Q: What surface does this 92-residue minibinder cover on its target, a DUF1844 domain-containing protein from Planctomycetota?

Target: MSETEATILSRLVDPETPTLSEEAARSILAMRFSADDEATMHVLLDKANAGTITPDEQEVADTYERIGHMLALMQSKARLSLKDSPSAA

Starting binder: MNKEEKKEKIKERVSELLEKAGKEKGINPKVVERIKESLITYLVAYFNILEKEKKEEVDLVDLKRGLGIEKMLFGDKVAEEIVEIFKEVINE

Backbone model:
Amino acid sequence: MSETEATILSRLVDPETPTLSEEAARSILAMRFSADDEATMHVLLDKANAGTITPDEQEVADTYERIGHMLALMQSKARLSLKDSPSAA
Amino acid sequence: MNKEEKKEKIKERVSELLEKAGKEKGINPKVVERIKESLITYLVAYFNILEKEKKEEVDLVDLKRGLGIEKMLFGDKVAEEIVEIFKEVINE
């Protein structure tokens, strides 16, 4: 169960003290996995589903998934911060 | 319902959905179990952020963006169902 992990992760992404600046939020929204990383994720997922993935490959796949969720949370926070900002220029 | 009860309901309903979808699609059960744990972590962290930020709406597109692997493995319809479960539970 990852309730402790979820709590720690949410505090990292959304700390007690203040919000993202507009510039920081835009920079976070520009973050993307490289094409090579996306291709790697696809290959690992196919192997995992086929049952041919090695333990080392599974650790890499699990890492990609957790980092991908972390990025999505950071980007969600960035969008919330920009939604509260009056300036969109 | 209090925050802890909402989190537990999200975990329960999402777990049931993925187990059912995994069996229907013939997905390796070990993969389903790992995805369940990671997905639940994401959803609970997202919930914590929404609660702290006091947001009244969930942007369906925004929450779904974090479901890339779930969409690839289970399909877009299951990803939509995950988001709908989340929305239903947080609004209870």

A: A mostly helical face, where the target's nonpolar A6, L45, A72 and L73 lie among charged residues such as E3, D62, E65 and R79. The binder's second and third helices do most of the covering. All structures and binding outcomes here are computed rather than measured.

Q: Categorise the K11W, N48T mutant: affinity-enhancing, affinity-reducing or affinity-neutral.

A: Affinity-reducing, by prediction. In the starting binder, K11 on helix 1 forms a salt bridge with target E3, and N48 on helix 2 hydrogen-bonds to target S10. Threonine may not reach that serine, but the mutant has no reliable placement, and neither mutation can be singled out.

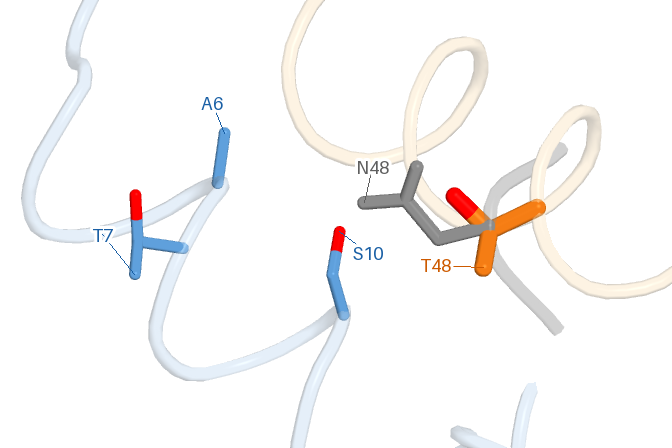
N48T beside target A6, T7 and S10, with the old side chain gray, the new one orange and target residues blue. These views use one predicted model apiece and draw its polar contacts as dashes; the discussion ignores those that don't recur across predictions.

Q: Does binding get worse or better with K52S and D62E?

A: Worse, the prediction says. The binder's loop residue K52 pairs with target E16 and hydrogen-bonds to nearby backbone, while its D62 on helix 3 engages target S76 and R79. Serine gives up charge and reach, and glutamate may overshoot.

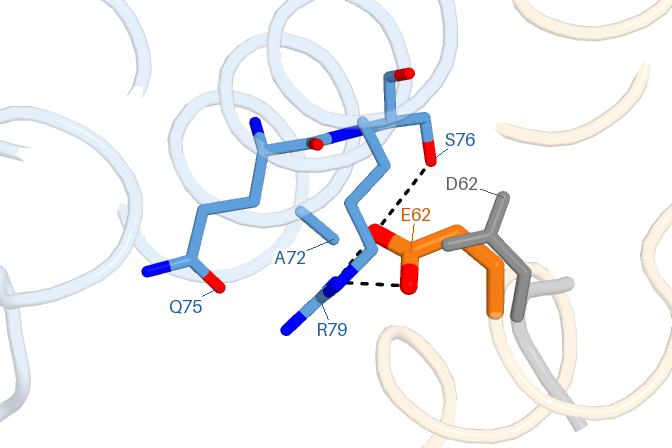
Binder D62E near target Q75, S76 and R79.

Q: Is R34E with V44A likely to strengthen binding?

A: No, it is expected to weaken it. On helix 2, R34 forms a salt bridge with target D62, and V44 rests against target A6. Glutamate would bring like charges together, while alanine offers less packing surface.

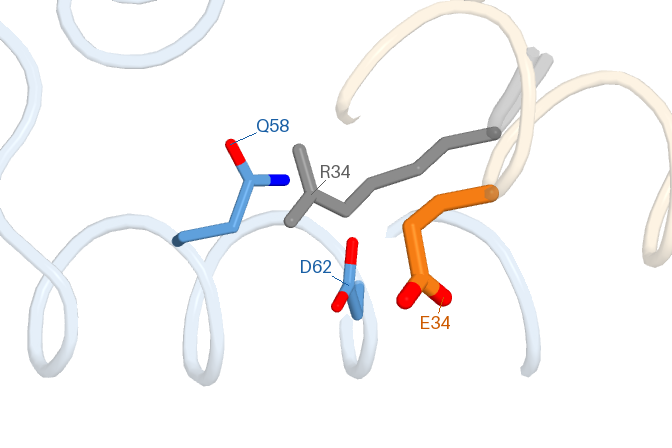
R34E with target Q58 and D62.

Q: Does T41I bring stronger binding than the incumbent, the best design so far?

A: No, predicted binding matches it. T41 on helix 2 lies against target E5 and A6. Isoleucine keeps both and adds target S2, suggesting the hydroxyl is dispensable. The starting design stays.

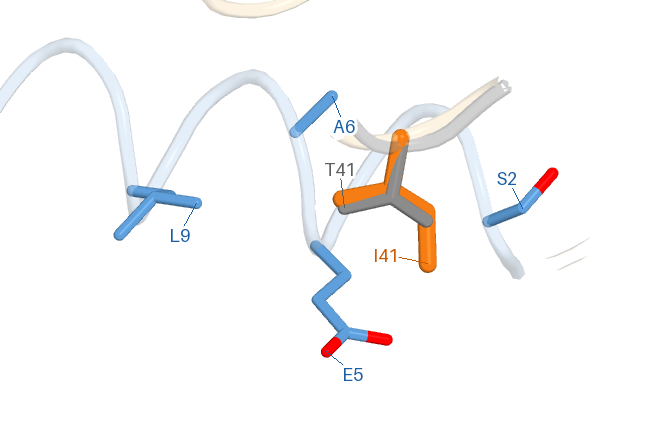
T41I among target S2, E5, A6 and L9.

Q: Tell me whether R34M improves affinity.

A: No, predicted affinity drops sharply. Arginine leans on target Q58 besides pairing with target D62. Methionine is long but uncharged, and no convincing complex emerges, so the salt bridge probably matters.

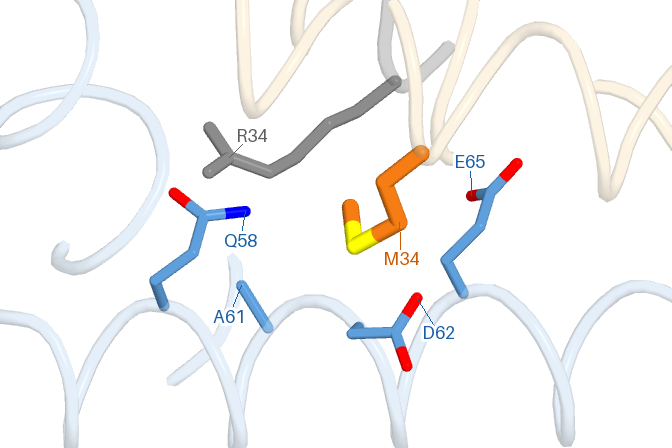
R34M near target Q58, A61, D62 and E65.

Q: Is N28S with A45L affinity-enhancing, reducing or neutral?

A: Reducing, as modelled. The binder's loop residue N28 only grazes the target around N49, whereas A45 on helix 2 nestles against target A6 and L73. Leucine may be too bulky there, although its effect is not isolated.

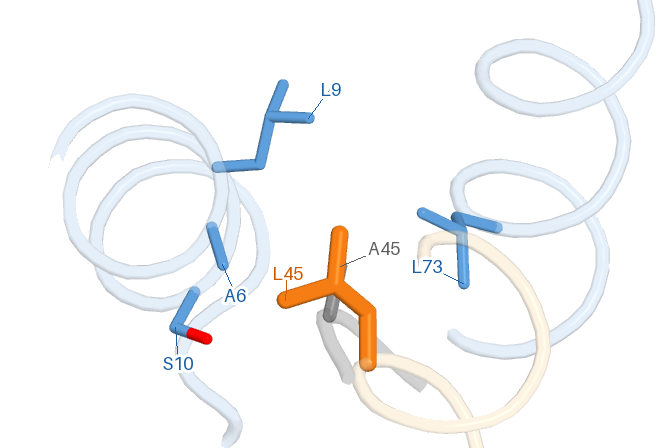
A45L facing target A6, L9, S10 and L73.

Q: Is binding worse or better with E37V, A45L and E70S?

A: Far worse, by prediction. E37 on helix 2 hardly meets target S2, and E70 on helix 3 hydrogen-bonds to target H69 despite the nearby negative charge of target E65. Losing that bond could compound crowding from leucine.

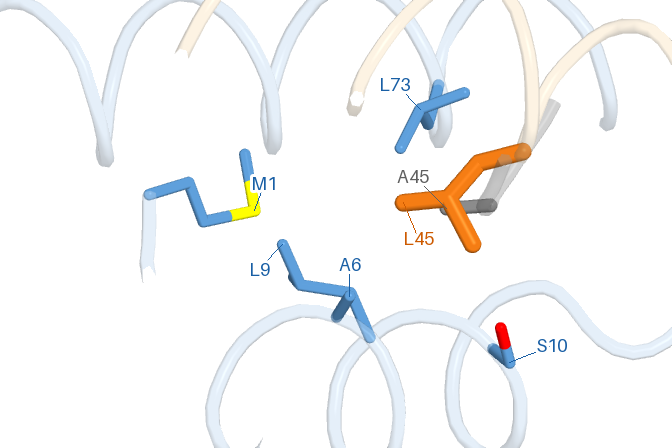
A45L with target M1, A6, L9, S10 and L73.

Q: Are E8V and I35V likely to strengthen binding?

A: No, they are predicted to be neutral. E8V removes a helix 1 charge near target E3, which now pairs with binder K7, and V35 on helix 2 settles against target E65. However, binder K52 loses its bridge to target E16, and binder L73 leaves target N49, perhaps cancelling the gains.

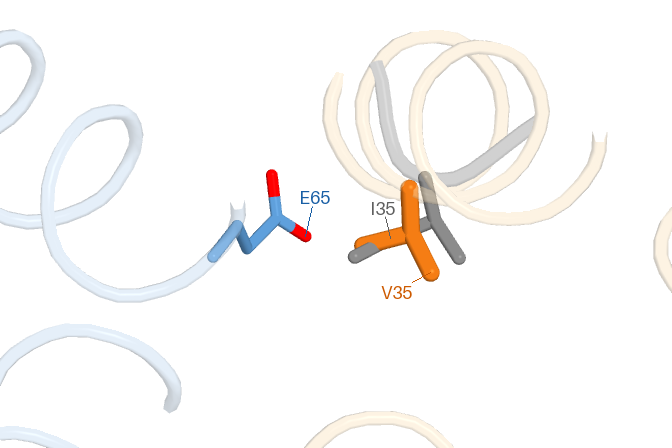
I35V beside target E65.

Q: Do K11E and L50I give stronger binding than the incumbent?

A: No, computed binding is about equal. The binder loses K11's salt bridge to target E3, which therefore seems expendable. Position 50 on helix 2 makes no consistent contact with either side chain.

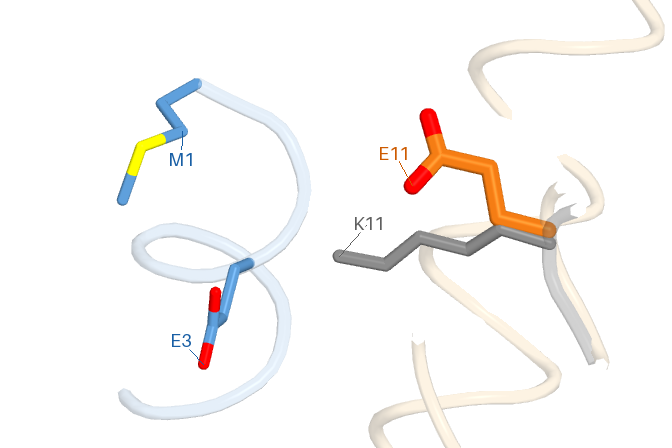
K11E near target M1 and E3.

Q: Tell me whether S38T with D62A improves affinity.

A: No, modelled affinity drops. S38 on helix 2 sits against target E65 and hydrogen-bonds to target H69, where an extra methyl might crowd. Alanine at binder position 62 cannot keep the polar links to target S76 and R79. Either could be responsible.

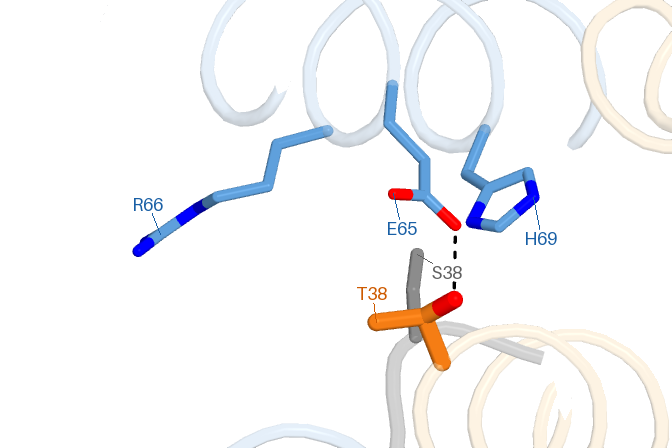
S38T with target E65, R66 and H69.

Q: How would you categorise V44Y: enhancing, reducing or neutral?

A: Affinity-neutral, by prediction. Tyrosine keeps valine's contact with target A6 and extends to target E3, which also pairs with binder K7, while binder L73 loses target N49. There seems to be room for a ring, but no reward.

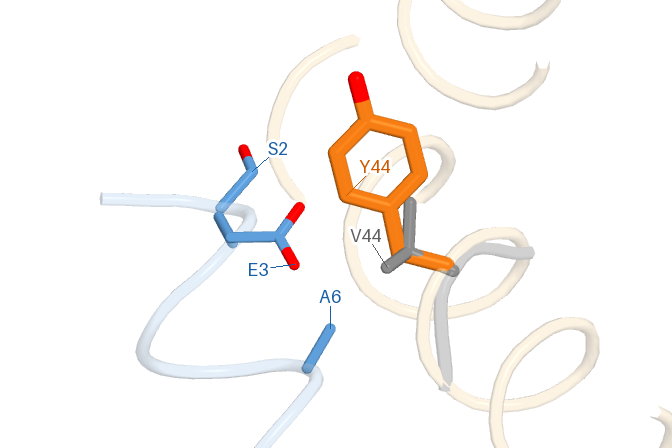
V44Y beside target S2, E3 and A6.

Q: Does binding get worse or better with K11M and L73W?

A: It is expected to get worse. Binder L73 on helix 3 touches target N49, and the mutant cannot be placed with confidence. Since an earlier mutant tolerates losing K11's bridge, tryptophan's bulk is the likelier cause.

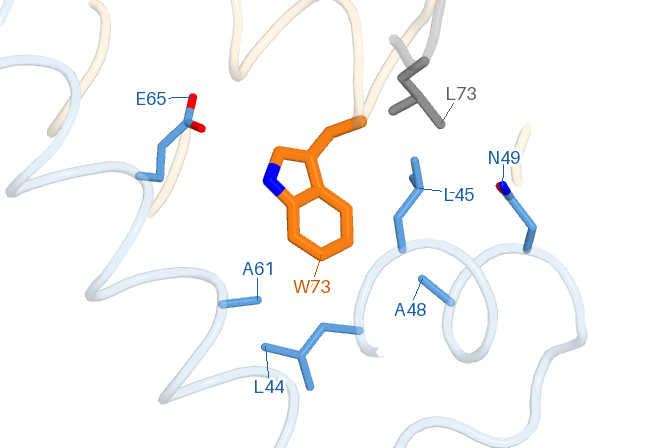
Binder L73W near target L45, A48, N49 and E65.

Q: Are V31D, N48L and L50T likely to strengthen binding?

A: No, weaker binding is predicted. On helix 2, V31 meets target A48, a nonpolar contact that aspartate should suit poorly, and leucine cannot keep N48's hydrogen bond to target S10. Binder L50 has no steady contact to lose. The individual effects remain unresolved.

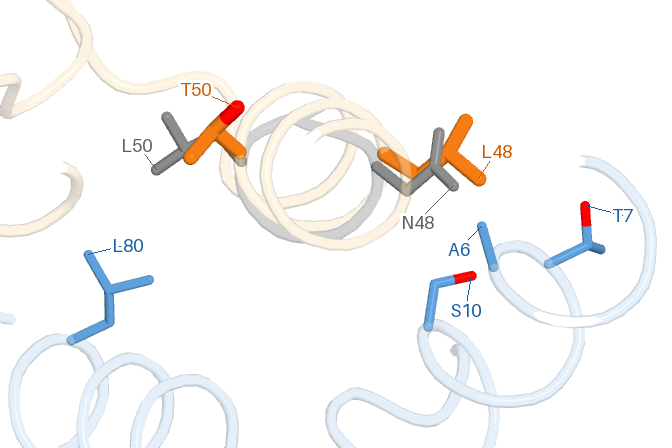
N48L and L50T with target A6, T7, S10 and L80.

Q: Do E4K and I27T produce stronger binding than the incumbent?

A: Yes, predicted binding strengthens, and this mutant becomes the incumbent. E4K removes a negative charge on helix 1 near target E3, without forming a lasting contact. In the loop, I27 only brushes target N49, whereas T27 hydrogen-bonds to it and rests on target A48. Binder N28 gains a backbone hydrogen bond with target A48 and, like binder V31, reaches target I53, though some packing elsewhere is lost. Reduced repulsion, a better-seated loop or both may explain it.

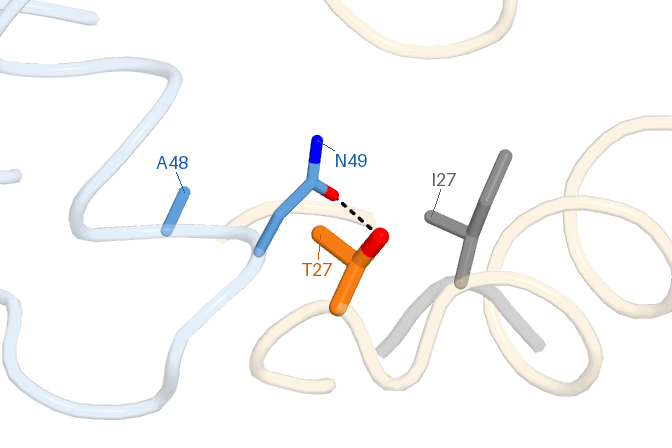
I27T beside target A48 and N49.

Q: Tell me whether adding Y46Q, E53K and D62P improves affinity.

A: Yes, predicted affinity improves greatly, and all three carry forward. On helix 2, Q46 keeps tyrosine's contact with target L73 and adds a hydrogen bond to target S76. In the loop, E53 pairs with target K77 but sits near the acidic target D14 and D84; K53 instead bridges to D84 and lies along target L80. Binder P62 trades aspartate's polar links for packing against target Q75 and S76, and proline may suit a spot near the start of helix 3.

The binder also shifts, with its N28 replacing T27 as the hydrogen-bond partner of target N49. No single mutation can take the credit.

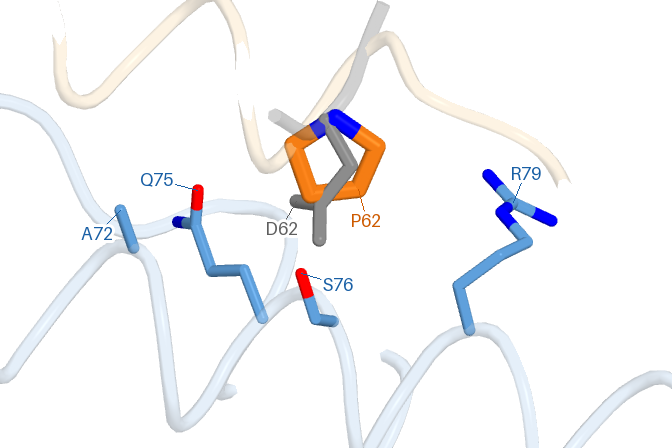
Binder D62P near target A72, Q75, S76 and R79, with the old binder laid onto the new pose.

Q: Categorise I69F: enhancing, reducing or neutral.

A: Affinity-enhancing, as computed, so it is kept. I69 on helix 3 contacts target L45 and E65. Phenylalanine retains these and reaches target M41, A61 and Y64, so its broad ring probably fills a largely nonpolar hollow more completely.

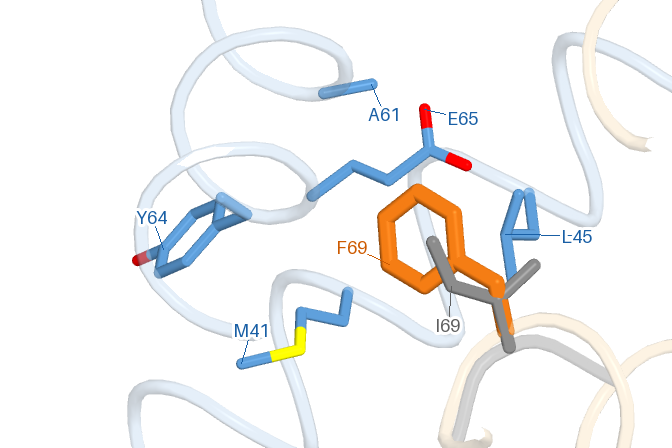
I69F among target M41, L45, A61, Y64 and E65.

Q: Which design is best overall?

A: The one carrying E4K, I27T, Y46Q, E53K, D62P and I69F, which is predicted to bind far better than the start.

Final binder: MNKKEKKEKIKERVSELLEKAGKEKGTNPKVVERIKESLITYLVAQFNILEKKKKEEVDLVPLKRGLGFEKMLFGDKVAEEIVEIFKEVINE

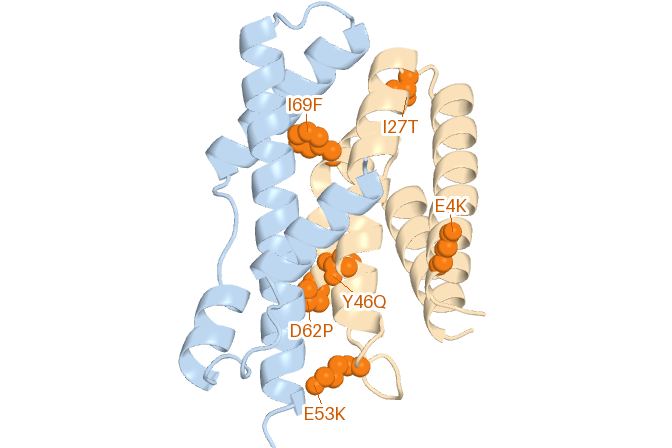
The final complex, with the target pale blue, the binder pale orange and side chains that differ from the start as orange spheres.

Q: What does this target want from a binder?

A: The predictions favor arginine at binder position 34, opposite target D62, and an aromatic ring at 69, against target M41, L45 and Y64. Single mutations support both.

Evidence from combined mutations favors a small residue at binder position 45, nonpolar V31, and hydrogen-bonding side chains at 38, 46 and 48, facing target E65, S76 and S10. It also favors a polar loop at 27 and 28, proline at 62, and lysine over glutamate at 4 and 53, where glutamate sits near target acids. Binder positions 8, 11, 41 and 44 appear more forgiving.

The predictions argue against removing the binder's positive charge at 34 and, more tentatively, against bulk at its positions 45 and 73 or an acid at 31.